# Substitutions in a nanobody against a Clostridium tyrobutyricum repeat protein

The target, a tetratricopeptide repeat protein or a domain of one: MNNFDIGKCFFSLGNYQKAINCFKLVPDNFDKYNDSLYFRAFCLVKLNQSREALRILKTLLNAGYMGYNEDFSCFIYNIGFLYCKLGYIKKAYLYMKYALACDNNSLEFIPNMLKVENIVLGIHQNRQL

The starting nanobody: QVQLQESGGGVVGPGGSLRLACAFSGRTFSNYEMAWFRQTPGEERDFVAAISWSGGVTSYGDFVEGRFTITRDNAKNTVNLQMNFLKPEDTADYYCAAENLLALGSGYSYWGQGTQVTVSS

Folding the sequences together gives this model.
Amino acid sequence: MNNFDIGKCFFSLGNYQKAINCFKLVPDNFDKYNDSLYFRAFCLVKLNQSREALRILKTLLNAGYMGYNEDFSCFIYNIGFLYCKLGYIKKAYLYMKYALACDNNSLEFIPNMLKVENIVLGIHQNRQL
Amino acid sequence: QVQLQESGGGVVGPGGSLRLACAFSGRTFSNYEMAWFRQTPGEERDFVAAISWSGGVTSYGDFVEGRFTITRDNAKNTVNLQMNFLKPEDTADYYCAAENLLALGSGYSYWGQGTQVTVSS
């Protein structure tokens, strides 16, 4: 079993630091390297290191990464989620709307998109009072 | 879009067994954690069991007490709940649910319509 598969096992068990340690051992010339960075970002979110997780996802986006198993809409949604968690609400809204435009049947995006949309609408309403 | 369809509910006597199935379609099944919940009228949904996307990790609600076993078959896109030693208090509507763990903060976003299990004395 390679280090990417071992890392995914630790991730499934909730042992995020051990998962990161395994993902760091994936060589940068292997076809799973970008996936290993993606999964490291998930582990970092679970370890309350969301700023570093976002940096990794933005690097992957600039490198043309299309998401795990080519699920690009989910990858874009996750960038939006991290912007929201870090307080960049307008960027979060733009990324989440884009994710839904890429895959309008993805119910998993809707709860957090609605939260972000309500915050954006609340800011607008408060400015007009 | 993900769709979930439960089957295998029915009526059984105390101490009996039932095997529930949930058919998953619309997306890549191996990206999803699967779970069973149950609900009686007027009460909140109770967690029954969950199984990781690889099948290697399972968890159960306390009331299960070793009587139920969750499994998944990635070749058939199904998850099953084997329920043994059924008690009248197991009577409920049973729901299959799915979570994409790679969609941050999504929770269980997809639900089936439910299948009724009745344990009559």
């Amino acid at each position: 079993m390679n280090n990417f598969d071992i890392g995914k096992c630790f991730f499934s068990l909730g042992n995020y630091q051990k998962a990161i340690n395994c993902f760091k051992l994936v060589p940068d010339n292997f076809d799973k390297y970008n996936d290993s960075l993606y999964f490291r970002a998930f582990c970092l979110v679970k370890l309350n290191q969301s700023r570093e997780a976002l940096r990794i996802l933005k690097t992957l986006l600039n490198a043309g990464y299309m998401g795990y198993n080519e699920d690009f809409s989910c990858f874009i949604y996750n960038i939006g989620f991290l912007y929201c968690k870090l307080g960049y609400i307008k960027k979060a809204y733009l990324y989440m709307k884009y994710a839904l435009a890429c895959d309008n049947n993805s119910l998993e995006f809707i709860p957090n998109m609605l939260k972000v949309e309500n915050i954006v609408l609340g800011i607008h309403q408060n400015r007009q009072l | 879009q993900v769709q979930l369809q439960e089957s295998g509910g029915g009526v059984v006597g105390p101490g009996g067994s039932l095997r529930l199935a949930c058919a998953f379609s619309g997306r890549t099944f191996s990206n999803y954690e699967m779970a069973w919940f149950r609900q009686t009228p007027g009460e909140e949904r109770d967690f029954v069991a969950a199984i990781s996307w690889s099948g290697g990790v399972t968890s159960y609600g306390d009331f299960v007490e070793g009587r139920f076993t969750i499994t998944r078959d990635n070749a058939k896109n199904t998850v099953n709940l084997q329920m043994n030693f059924l008690k009248p208090e197991d009577t409920a509507d049973y729901y299959c649910a799915a979570e994409n763990l790679l969609a941050l903060g999504s929770g269980y976003s997809y639900w089936g319509q439910g299948t009724q299990v009745t344990v009559s004395s």

The site combined a largely hydrophobic helical surface, including the target's Phe39, Phe42, Tyr77 and Phe81, with loops bearing the acidic Asp71, Asp103 and Glu108. The nanobody's CDR3 made most of the contacts, with CDR1 and CDR2 alongside. Residues are numbered sequentially along each chain, without an antibody numbering scheme.

All structures and effects on binding were computed, and none was measured. Each mutant was built on and compared with the current lead, initially the starting nanobody. Substitutions always refer to the binder.

Mutant 1. L104V/Y110N, both in CDR3, was disfavored by the calculation. Valine no longer reached the target's Val45 and Leu82. Asparagine kept a hydrogen bond to the target's Glu108 but gave up tyrosine's packing and its bond to the Leu107 backbone. Either loss could have mattered.

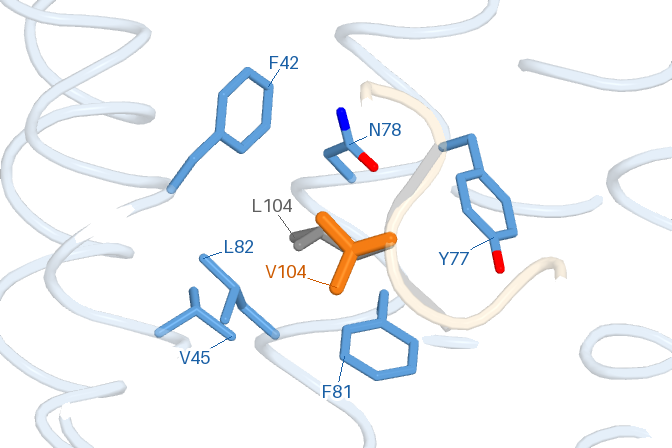
L104V near the target's Phe42, Val45 and Leu82, with the old side chain gray, the new one orange and target residues blue. These views use one predicted model apiece and draw its polar contacts as dashes; a bond that most other predictions lack is treated as absent in the text.

Mutant 2. The calculation strongly disfavored N31G/G105P/S109L. No reliable complex emerged, so the cause was unclear. The binder's Gly105 had made a backbone hydrogen bond to the target's Asn112, and proline, which stiffens a loop and lacks an amide hydrogen, may have been incompatible with it.

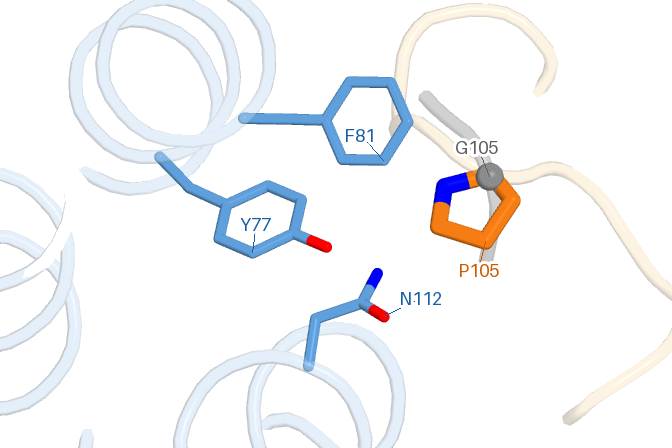
G105P beside the target's Tyr77, Phe81 and Asn112.

Mutant 3. L104V alone was also disfavored. Its backbone still bonded to the target's Tyr77 and Asn78, but the shorter side chain again lost Val45 and Leu82. This hydrophobic patch apparently needed leucine's reach.

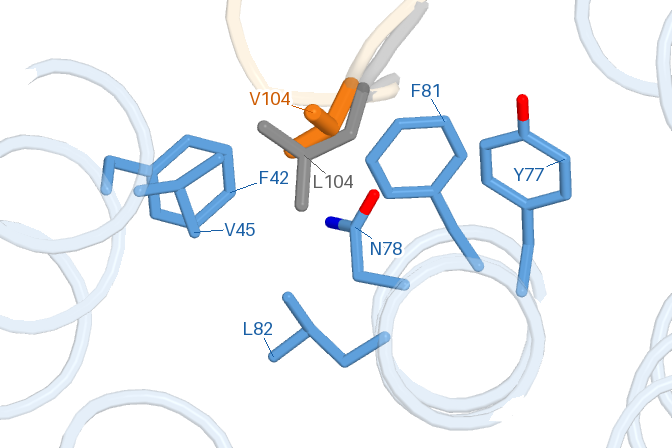
L104V among the target's Phe42, Val45, Phe81 and Leu82.

Mutant 4. A103L, in CDR3, was disfavored. Leucine added contacts with the target's Cys74 and Phe109, but the neighboring binder Leu104 lost its backbone bond to Tyr77, and packing farther along the loop thinned. The extra bulk probably nudged CDR3 out of place.

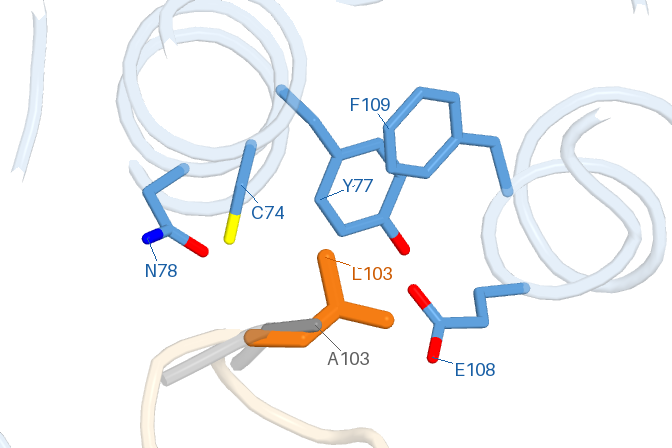
A103L near the target's Cys74, Tyr77 and Phe109.

Mutant 5. V57I/L102S/L104F was heavily disfavored. Isoleucine in CDR2 added the target's Cys9, and phenylalanine retained the partners of the binder's Leu104. Small, polar serine lost the target's Phe39 and Tyr68, making L102S a plausible cause, though it was not tested alone.

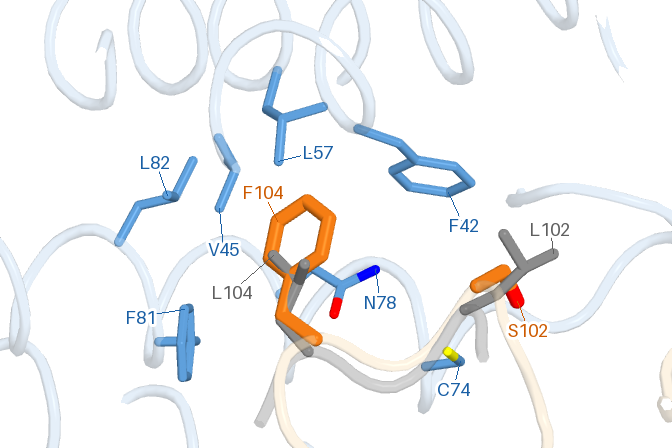
L104F and L102S near the target's Phe42, Asn78 and Phe81.

Mutant 6. The calculation disfavored N100F in CDR3. Asparagine had hydrogen-bonded to the target's Glu108, whereas phenylalanine lay against Tyr68, Asp71 and Cys74. The binder shifted, breaking its Arg27 salt bridge and Tyr32 hydrogen bond. A nonpolar ring seemed a poor match for these acidic surroundings.

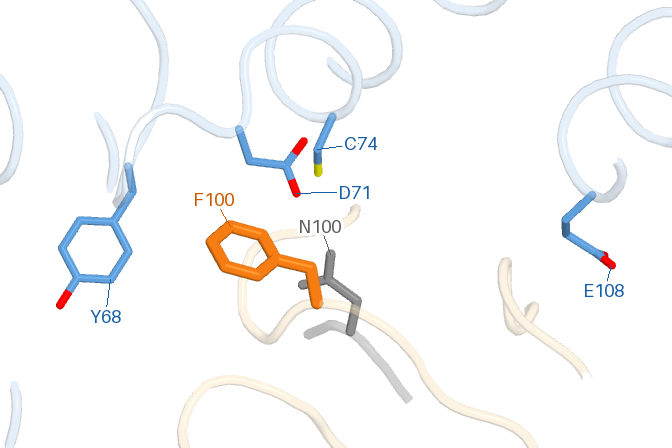
N100F with the target's Tyr68, Asp71, Cys74 and Glu108.

Mutant 7. N31D/N100D was strongly disfavored and gave no dependable binding geometry. Both substitutions put negative charge near the target's acidic loops, so repulsion was a reasonable explanation, although their effects could not be separated.

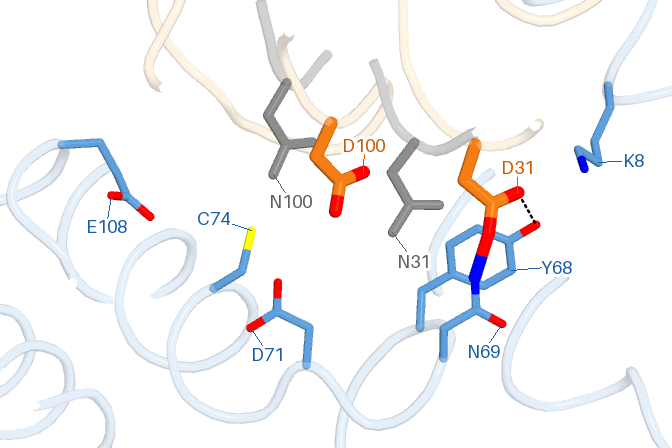
N31D and N100D near the target's Asn69, Asp71 and Glu108.

Mutant 8. R27P/S106H was disfavored by a wide margin, with the binder's placement left uncertain. Proline could not replace the CDR1 arginine's salt bridge to the target's Asp103, and histidine added bulk where a CDR3 serine had rested against Glu108. Either might have been responsible.

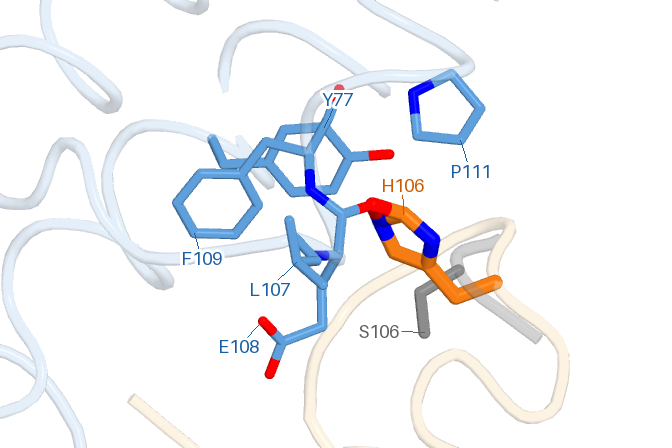
S106H beside the target's Leu107, Glu108 and Phe109.

Mutant 9. R27M/N100Y/A103E was likewise strongly disfavored, and no trustworthy complex was predicted. Together the substitutions removed a positive charge, introduced a bulky ring and placed an acid near the target's Glu108. A worse charge match may have contributed.

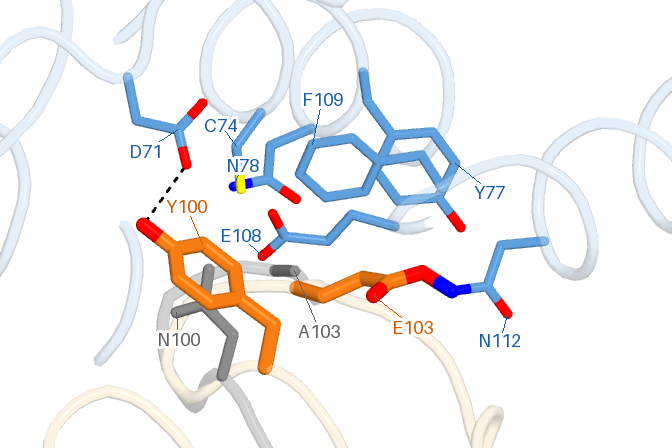
A103E and N100Y near the target's Asp71, Tyr77 and Glu108.

Mutant 10. The calculation disfavored N31W/L102R/S109N. Tryptophan gained the target's Phe39 and Tyr68, while asparagine at binder position 109 lost Glu108. Arginine formed a salt bridge with the target's Asp71 but abandoned the aromatic rings that leucine had touched. The new charge pair may not have repaid that lost packing.

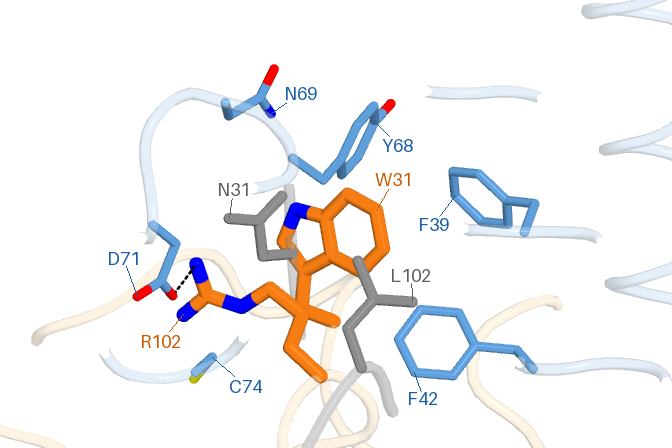
L102R and N31W with the target's Phe39, Phe42, Tyr68 and Asp71.

Mutant 11. R27K/N31Y/S109V was favored by the calculation and became the current lead. The CDR1 asparagine had only grazed the target's Tyr68 and Asn69, while tyrosine lay against the former and hydrogen-bonded to the latter. Valine kept the target's Leu107 and exchanged Glu108 for Pro111. These gains may have outweighed the salt bridge to Asp103, which lysine did not make here, but no substitution could be credited alone.

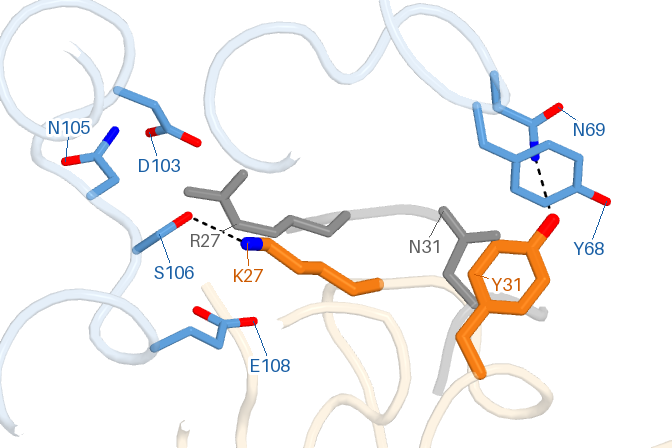
R27K and N31Y near the target's Tyr68, Asn69 and Asp103.

Mutant 12. A103R/S106H/V109H, all in CDR3, was strongly disfavored. Arginine added the target's Phe109, but His106 made no stable contact and His109 traded the target's Leu107 and Pro111 for Glu108. Backbone bonds to the target's Tyr77 and Asn112 also disappeared, suggesting that the larger side chains had displaced the loop.

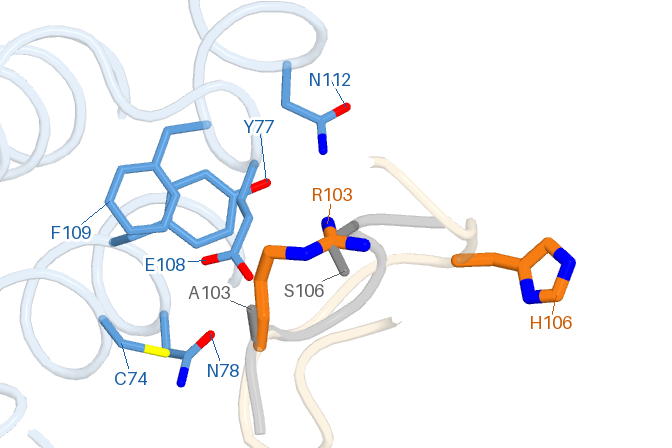
A103R and S106H near the target's Tyr77, Glu108 and Asn112.

Mutant 13. The calculation favored N100R, which was carried forward. Where asparagine had engaged only the target's Glu108, arginine formed salt bridges with Asp71, Asp103 and Glu108, hydrogen-bonded to Ser73, and lay along Cys74 and Phe109. Its length and positive charge appeared to suit this acidic cluster, offering what phenylalanine, tyrosine and aspartate could not.

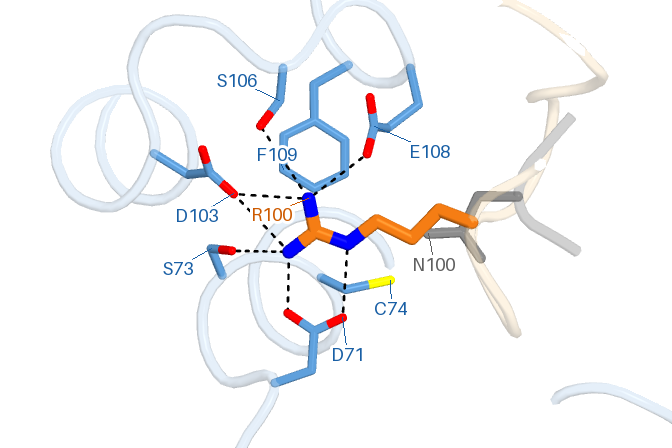
N100R among the target's Asp71, Ser73, Asp103 and Glu108.

Mutant 14. Y32L/A103L/L104F was heavily disfavored and left the complex poorly defined. Leucine in CDR1 removed the hydroxyl group available to bond with the target's Glu108, while the other substitutions enlarged adjacent CDR3 residues. Crowding was possible, and A103L had already been disfavored alone.

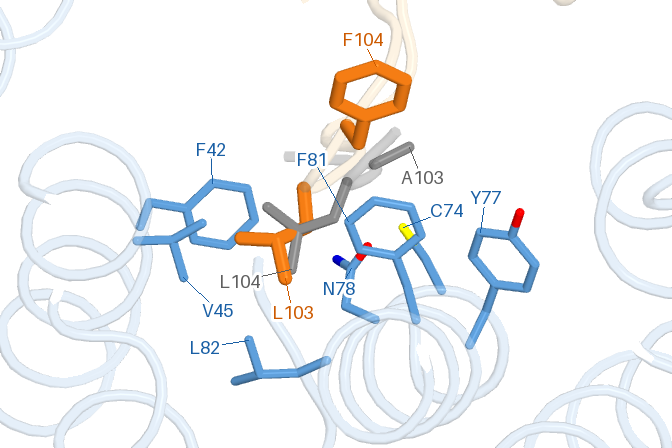
L104F and A103L near the target's Phe42, Tyr77 and Phe81.

Mutant 15. S52P/E99K was favored and became the current lead, for reasons the contacts did not clearly show. CDR2 position 52 only brushed the target's Ser12 before and after, and CDR3 position 99 had no lasting contact. Elsewhere, the binder's Ser30 gained a backbone bond to the target's Asn69 as Tyr31 lost its bond to that residue's backbone. Proline may have steadied its loop, or swapping an acid for a base may have suited the acidic site.

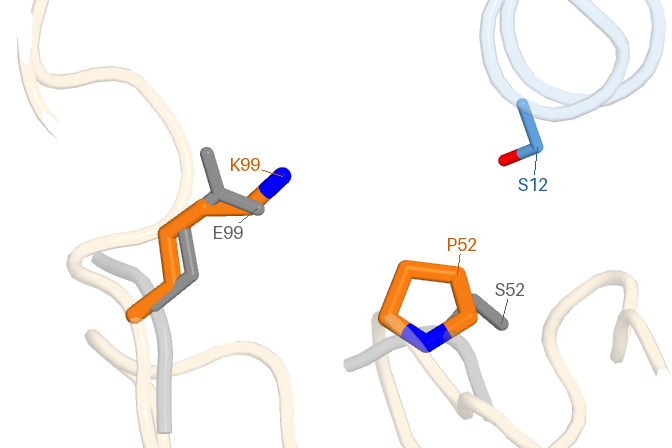
S52P and E99K with the target's Ser12.

Mutant 16. The calculation was essentially indifferent to Y31W, so tyrosine stayed. Tryptophan also rested against the target's Glu70 and Asp71, and it hydrogen-bonded to the backbone of Asn69 instead of Glu70. Either ring seemed able to cover this loop while supplying a polar group.

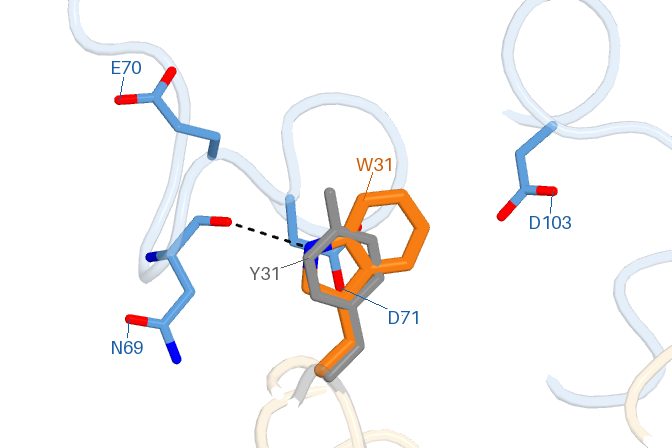
Y31W beside the target's Asn69, Glu70 and Asp71.

Mutant 17. L101P, in CDR3, was disfavored. Leucine had leaned against the target's Tyr68, whereas proline made no persistent contact, and the binder's Ser30 lost its bond to Asn69. The missing hydrophobic contact, a constrained backbone or both could have explained the result.

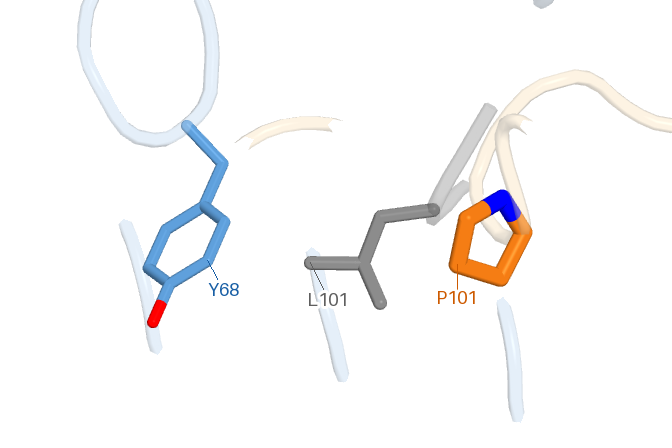
L101P beside the target's Tyr68.

The best design overall was mutant 15, carrying R27K/N31Y/S52P/E99K/N100R/S109V. The calculation favored it greatly over the starting nanobody and predicted its interface with confidence.

Its sequence: QVQLQESGGGVVGPGGSLRLACAFSGKTFSYYEMAWFRQTPGEERDFVAAIPWSGGVTSYGDFVEGRFTITRDNAKNTVNLQMNFLKPEDTADYYCAAKRLLALGSGYVYWGQGTQVTVSS

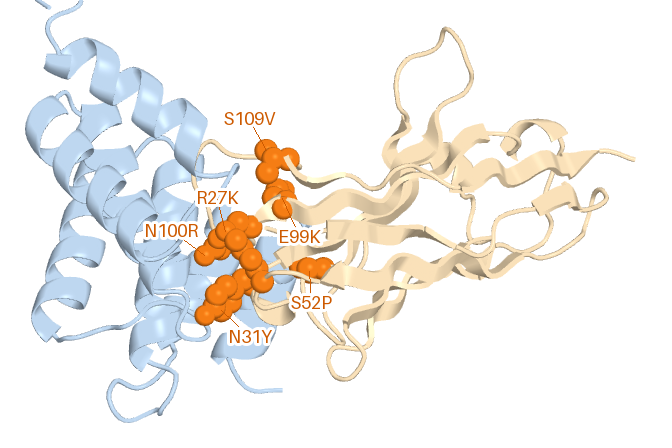
The whole final complex, with the target pale blue, the binder pale orange and side chains that differ from the start as orange spheres.

Against this target, the predictions favored a hydrophobic CDR3 tip next to a positive charge. Leucines at binder positions 101, 102 and 104 covered the target's surface from Tyr68 across Phe39 and Phe42 to Val45 and Leu82, backed by main-chain bonds to Tyr77 and Asn78. Arginine at binder position 100 met the target's acidic cluster and was the only substitution favored on its own.

Around that core, the preferred binder had tyrosine or tryptophan at 31 against the target's Asn69–Asp71 loop, and tyrosines at 32 and 110 bonding to Glu108. Its Lys27 paired with the target's Asp103 in the final model, and its Val109 rested on Leu107. Support for these last two residues, as for Pro52 and Lys99, came only from combined substitutions.

The predictions argued most directly against shortening the binder's Leu104, enlarging Ala103, or placing phenylalanine at 100 or proline at 101. With less certainty, they also disfavored polar residues at 102, proline at 105, bulk at 106 and new negative charge facing the target's acidic loops.